Minibinder design against ribonuclease VapC

The target was ribonuclease VapC from Actinomycetospora.

Target sequence: MIVLDTNVVSDLARHRRPVALDDWIATEVDDIAVSAVSIAEVEAGIAIMPVGARREGVDGDVRFVVDDVLEGNVIDFDRAAAEQYGAVVAARRAAGRPISVPDAQIAAICRARGATLATRNTRDFEHTGVTVFDPSS

Starting binder: SADDLFSDSEAELKDLLNPKVIQKYPRENYLILLGRFLAKVKKLAAENPGHEKIKGFAERLEKIYKDTKELFDALD

Structure prediction before any mutation:
Amino acid sequence: MIVLDTNVVSDLARHRRPVALDDWIATEVDDIAVSAVSIAEVEAGIAIMPVGARREGVDGDVRFVVDDVLEGNVIDFDRAAAEQYGAVVAARRAAGRPISVPDAQIAAICRARGATLATRNTRDFEHTGVTVFDPSS
Amino acid sequence: SADDLFSDSEAELKDLLNPKVIQKYPRENYLILLGRFLAKVKKLAAENPGHEKIKGFAERLEKIYKDTKELFDALD
């Protein structure tokens, strides 16, 4: 299973995307999901936009990615993920590279599921015990 | 059953090839949906290695995907 980070979901929702990203998402045979944490981040970003056609357009583009491309495959931050969270935070602290709460939660979800994380910011997930790659490169 | 999964996959392809569905999306987005469907059918074929109808369907769908991508690339 491959979990998309927030920035990959946002990239897929844009009108202009890297060719490598489009080719990857179209051909990947493994199951692809997004975390509820990334959904929350995207929803917050949409909610602070001015009311209007642009916000509605961005909302529709995100719904295409989540509902149509991913077929609603959303992974929760559940008890099993919560039990992985401390190891993520501790490893990053020991490396002198503190991790944000959302990124630590995403990493914890990936650890609990044995999932690989697709992200543009691979360095943000170093030392988390999660296999990461950038699908746009 | 594998036969039921094959029949469901044929129905999904018929829907994806509907001109109203093709025209609903930007071409780049439609290619993603078609590619995701091909990936699902390839996984189904790998899970059912003796099922000749699923295998043949995966091969036909791969050709449809490649031909559609080539066509869209030529229009851009």

All structures were computed, and the binding outcomes were predicted from them rather than measured.

1. Binder arginine 36, in helix 3, was changed to tyrosine. The arginine had hydrogen-bonded to the backbone of target Ile25 and Glu28 and rested against target Ile25, Ile32 and Val69. The variant's predicted grip on the target loosened greatly. No reliable bound arrangement emerged, possibly because a rigid ring could not reproduce the reach and multiple hydrogen bonds of arginine.

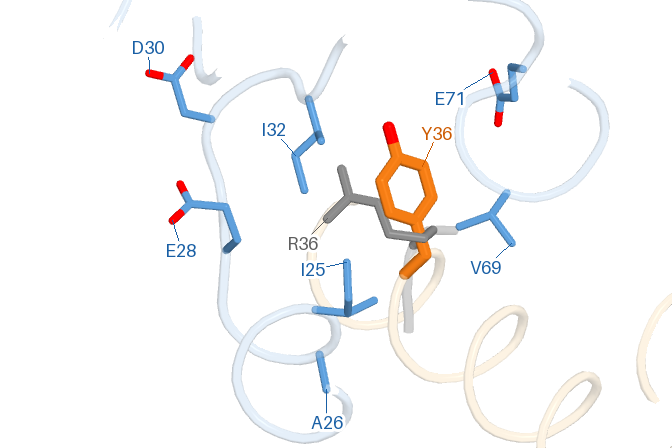
Binder arginine 36 (gray) to tyrosine (orange), with target residues in blue, including Ile25, Glu28, Ile32 and Val69. Dashes in these pictures mark polar contacts in a single prediction; the text counts only contacts that most of the models share.

2. Binder leucine 33, which lay in helix 3 against target Phe64, Asp68 and Val69, was changed to tyrosine. For this variant, the computed affinity declined sharply. Tyr33 only grazed target Phe64 and Asp68, and new contacts from binder Glu28 and Ile32 to target Arg17 did not compensate. The larger, polar-tipped ring probably fitted this mostly hydrophobic patch poorly.

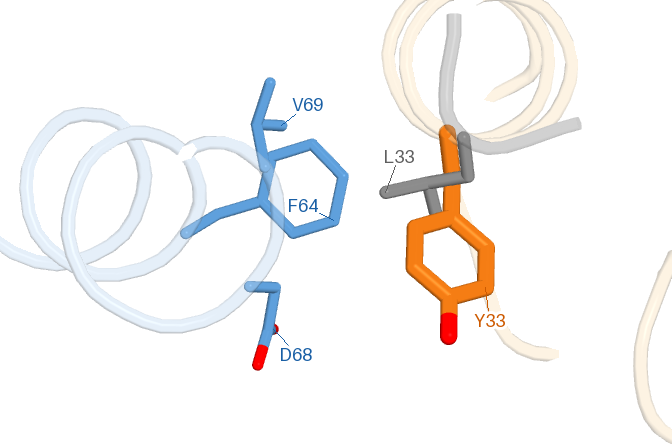
Binder leucine 33 to tyrosine, beside target Phe64, Asp68 and Val69.

3. Binder glycine 35, a helix 3 residue in faint contact with target Ala26, was changed to isoleucine. Put simply, the replacement was predicted to make the binder stick far less tightly. Ile35 pressed on target Ala26, while binder Asn29 lost its hydrogen bond to target Arg17 and binder Ile32 traded target Ile25 for Arg17. The added bulk may have kept the helix from seating closely.

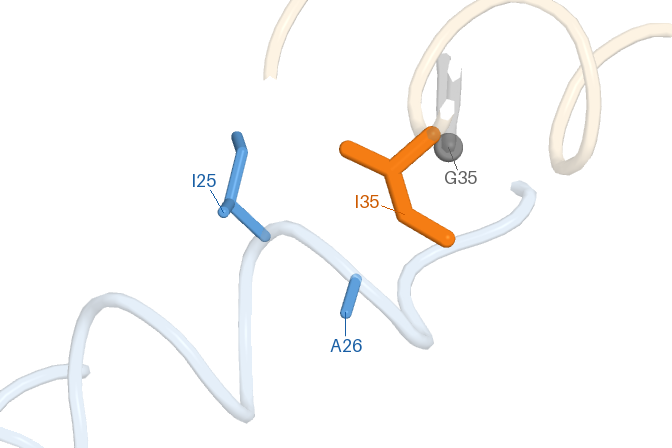
Binder glycine 35 to isoleucine, beside target Ile25 and Ala26.

4. Binder arginine 36, the partner of the target backbone at Ile25 and Glu28, was changed to glutamine. Modelled association was strongly disfavored relative to the incumbent, the best design so far. Gln36 instead bonded to the backbone of target Ala26 and Val69, while binder Leu33 left target Val69 and binder Lys43 lost its salt bridge to target Asp31. A shorter, neutral hydrogen-bond donor apparently could not anchor the helix in the same way.

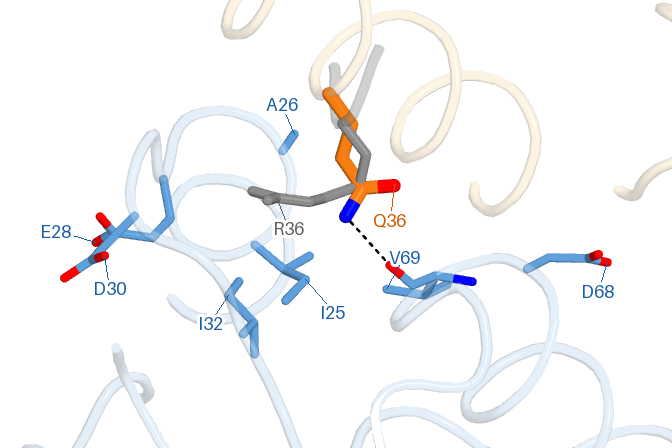
Binder arginine 36 to glutamine, with target Ile25, Ala26, Glu28 and Val69.

5. Binder arginine 36 was changed to isoleucine. Besides its hydrogen bonds, the arginine had touched nonpolar target Ile25, Ile32 and Val69. The computed grip of the variant loosened markedly. It could not be placed on the target with confidence, which suggested that hydrophobic character alone was insufficient here.

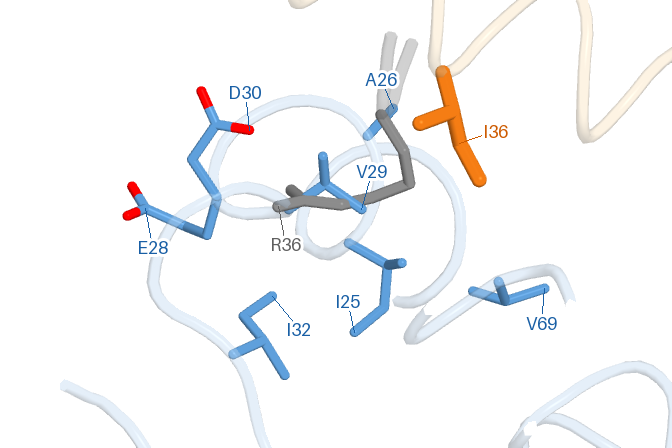
Binder arginine 36 to isoleucine, with target Ile25, Glu28, Ile32 and Val69.

6. Binder lysine 40, in helix 3, was changed to glutamate. The lysine had lain against target Glu71 and formed a salt bridge with it. The predicted affinity declined. Glu40 put a negative charge near that same target carboxylate, most likely turning attraction into repulsion.

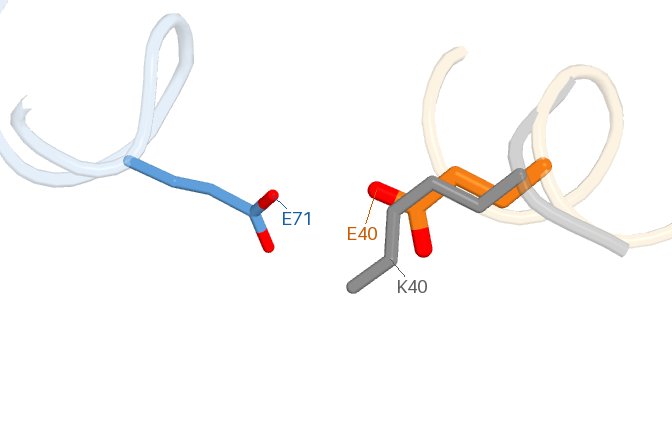
Binder lysine 40 to glutamate, beside target Glu71.

7. Binder leucine 33, in contact with target Phe64, Asp68 and Val69, was changed to valine. The binder was expected to stick about as tightly as before, and the replacement was not kept. Val33 retained only the contact with target Phe64, while binder Tyr25, in a loop, gained a hydrogen bond to target Asp68. A smaller aliphatic residue seemed tolerable, with the new bond perhaps offsetting the lost packing.

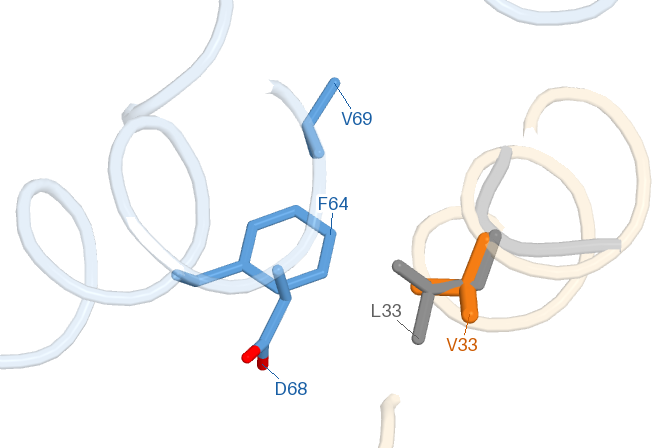
Binder leucine 33 to valine, beside target Phe64, Asp68 and Val69.

8. Binder arginine 60, in helix 4 and without any lasting target contact, was changed to lysine. Predicted association was roughly on par with the incumbent, which stayed in place. Lys60 did not engage the target either, so this charge-preserving swap probably mattered little to the interface.

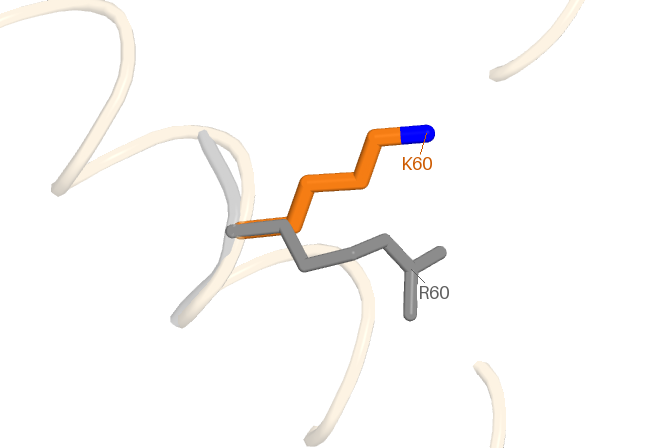
Binder arginine 60 to lysine, with no target residue near enough to be drawn.

9. Binder glutamate 28, which brushed target Arg17 and Asp22 from early in helix 3, was changed to proline. The modelled grip tightened, and this variant became the incumbent. Pro28 touched the same residues just as lightly, so the contacts did not explain the gain. Proline may have stiffened the start of the helix, or removing a negative charge near target Asp22 may have helped.

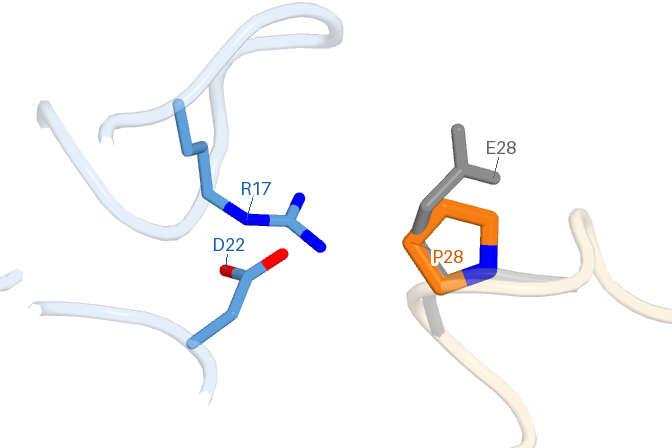
Binder glutamate 28 to proline, near target Arg17 and Asp22.

10. On the Pro28 incumbent, binder leucine 33 was changed to methionine and alanine 39, also in helix 3, to glutamate. The leucine had met target Phe64, Asp68 and Val69, and the alanine had skimmed target Glu28 and Val29. The computed affinity fell steeply. Met33 kept only target Phe64 and Glu39 reached target Thr27, while binder Arg36 and Tyr65 lost packing. Poorer hydrophobic contact or an added carboxylate beside the target's acidic loop could have been responsible, but neither replacement was tested alone.

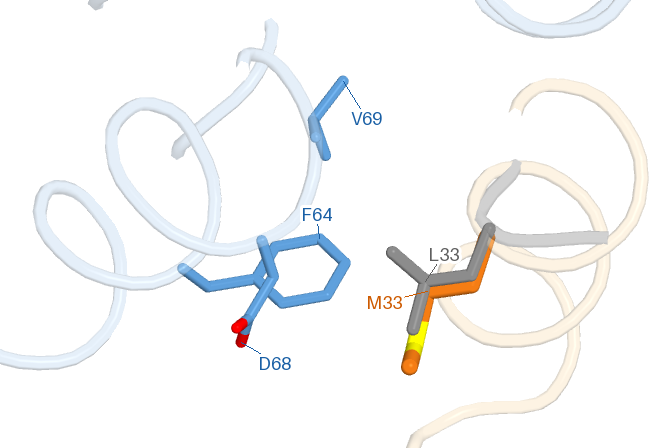
Binder leucine 33 to methionine, beside target Phe64, Asp68 and Val69.

11. Binder glycine 35, which just reached target Ala26, was changed to lysine. In short, the binder was predicted to stick much less tightly. Lys35 lay across target Ala26 and Thr27, and binder Arg36 gained contacts with target Ala26 but left target Ile32. Binder Ile32 also lost target Val69. Since both a charged and a hydrophobic residue had now done poorly here, size was the likely problem.

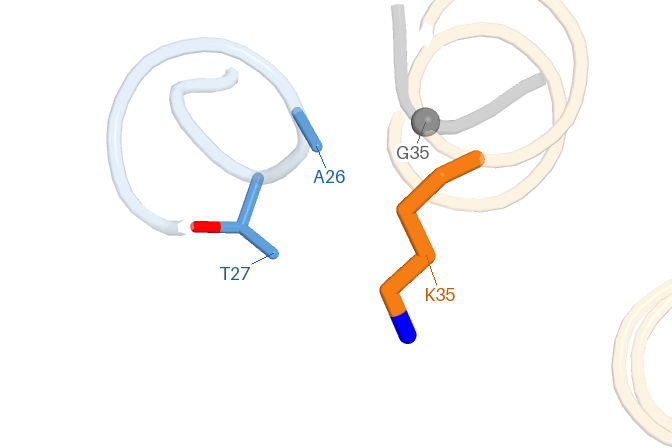
Binder glycine 35 to lysine, beside target Ala26 and Thr27.

12. Binder asparagine 29, in helix 3, was changed to leucine and glycine 35 to valine. The asparagine had hydrogen-bonded to target Arg17 and touched target Phe64, and the glycine had grazed target Ala26. Modelled association was heavily disfavored relative to the incumbent. The binder shifted, with Leu29 settling among target Leu12, His15, Phe64, Val65 and Val69, and Val35 against target Ile25. Binder Ile32 lost target Ile25, and binder Leu33 lost target Phe64 and Asp68. The new hydrophobic contacts apparently did not repay the disruption, although the share of each replacement was unresolved.

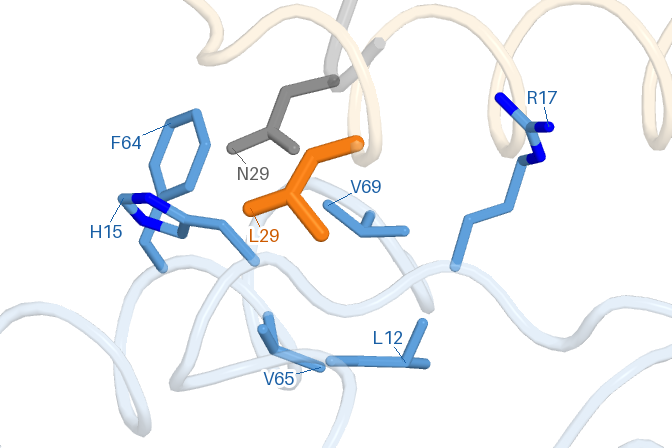
Binder asparagine 29 to leucine, with target Leu12, His15, Arg17, Phe64, Val65 and Val69.

13. Binder leucine 33 was changed to asparagine and glycine 35 to serine. The former had rested on target Phe64, Asp68 and Val69, and the latter had lightly met target Ala26. The predicted grip loosened greatly, and no dependable complex was obtained. A polar amide on the hydrophobic patch, crowding at binder position 35, or both might have been the cause.

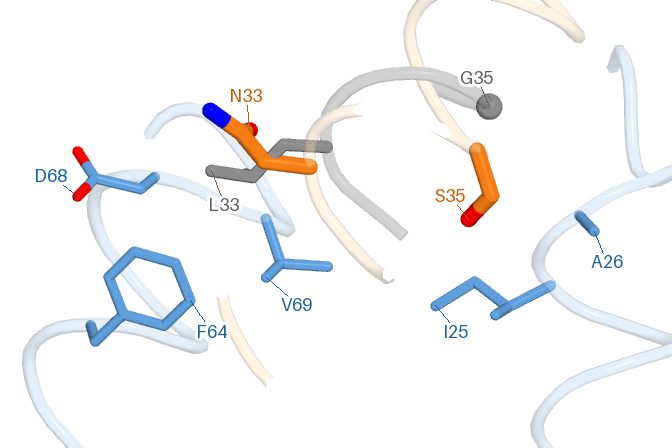
Binder leucine 33 to asparagine and glycine 35 to serine, with target Ile25, Ala26, Phe64, Asp68 and Val69.

14. Binder isoleucine 32, which sat in helix 3 against target Ile25 and Val69, was changed to methionine. For this variant, the expected affinity declined. Met32 kept both partners, and the backbone of binder Pro28 gained a hydrogen bond to target Arg17, so the contacts left the decline unexplained. The branched, less flexible isoleucine may simply have fitted better.

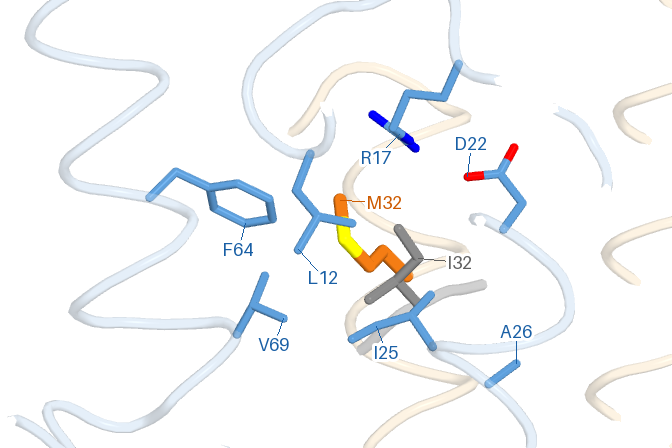
Binder isoleucine 32 to methionine, with target Arg17, Ile25, Phe64 and Val69.

15. Binder alanine 39 was changed to valine and lysine 43, further along helix 3, to arginine. The alanine had scarcely touched target Glu28 and Val29, and the lysine had formed a salt bridge with target Asp31. Put simply, the pair was predicted to make the binder stick more tightly, and both joined Pro28 in the incumbent. Val39 nestled against target Thr27, Glu28 and Val29, while Arg43 kept the salt bridge and added a hydrogen bond to the backbone of target Val29. Binder Arg36 retained its hydrogen bonds but exchanged its earlier packing for contact with target Ala26, including a bond between backbones. Fuller engagement of the target loop probably helped, though neither replacement could be credited separately.

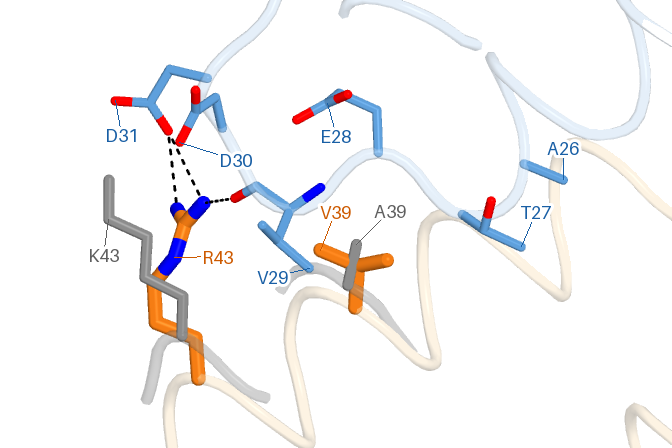
Binder alanine 39 to valine and lysine 43 to arginine, with target Thr27, Glu28, Val29 and Asp31.

16. Binder asparagine 29 was changed to glutamate and glycine 35 to isoleucine. The asparagine had engaged target Arg17 and Phe64, and the glycine had brushed target Ala26. Computed association was strongly disfavored relative to the incumbent, and the binder's placement was uncertain. Glutamate could in principle have paired with target Arg17, but Ile35 had already been damaging alone and may have been so again.

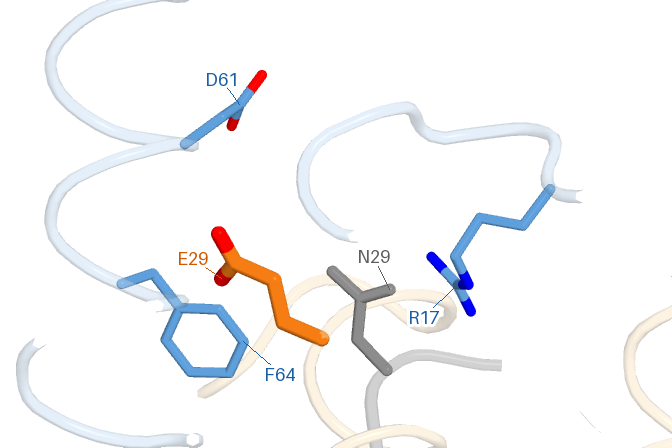
Binder asparagine 29 to glutamate, near target Arg17, Asp61 and Phe64.

The best design came from trial 15 and was predicted to bind better than the starting binder. It carried glutamate 28 to proline, alanine 39 to valine and lysine 43 to arginine.

Final binder: SADDLFSDSEAELKDLLNPKVIQKYPRPNYLILLGRFLVKVKRLAAENPGHEKIKGFAERLEKIYKDTKELFDALD

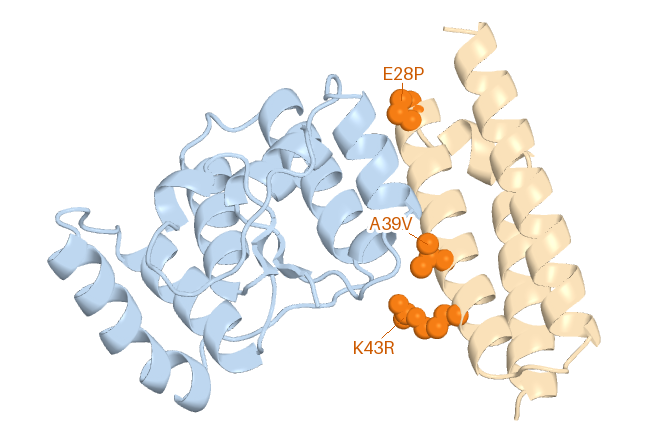
The whole final complex, with the target in pale blue, the binder in pale orange and the side chains that differ from the start as orange spheres.

The predictions favored a binder that laid helix 3 closely against the target, with aliphatic residues facing the hydrophobic patch of target Ile25, Phe64 and Val69. Isoleucine was preferred to methionine at binder position 32, and leucine or valine served at 33. Nearby, proline was favored over glutamate at binder position 28, and binder Asn29, never replaced alone, kept its hydrogen bond to target Arg17. Along the target's acidic loops, the favored design used binder Arg36 for backbone hydrogen bonds, Lys40 to pair with target Glu71, and Val39 together with Arg43 to cover target Thr27 to Asp31.

The predictions argued against replacing binder Arg36, putting tyrosine at position 33 or reversing the charge at 40. They also favored keeping glycine at binder position 35, since every variant with a side chain there was computed to bind far worse, even when it made new contacts.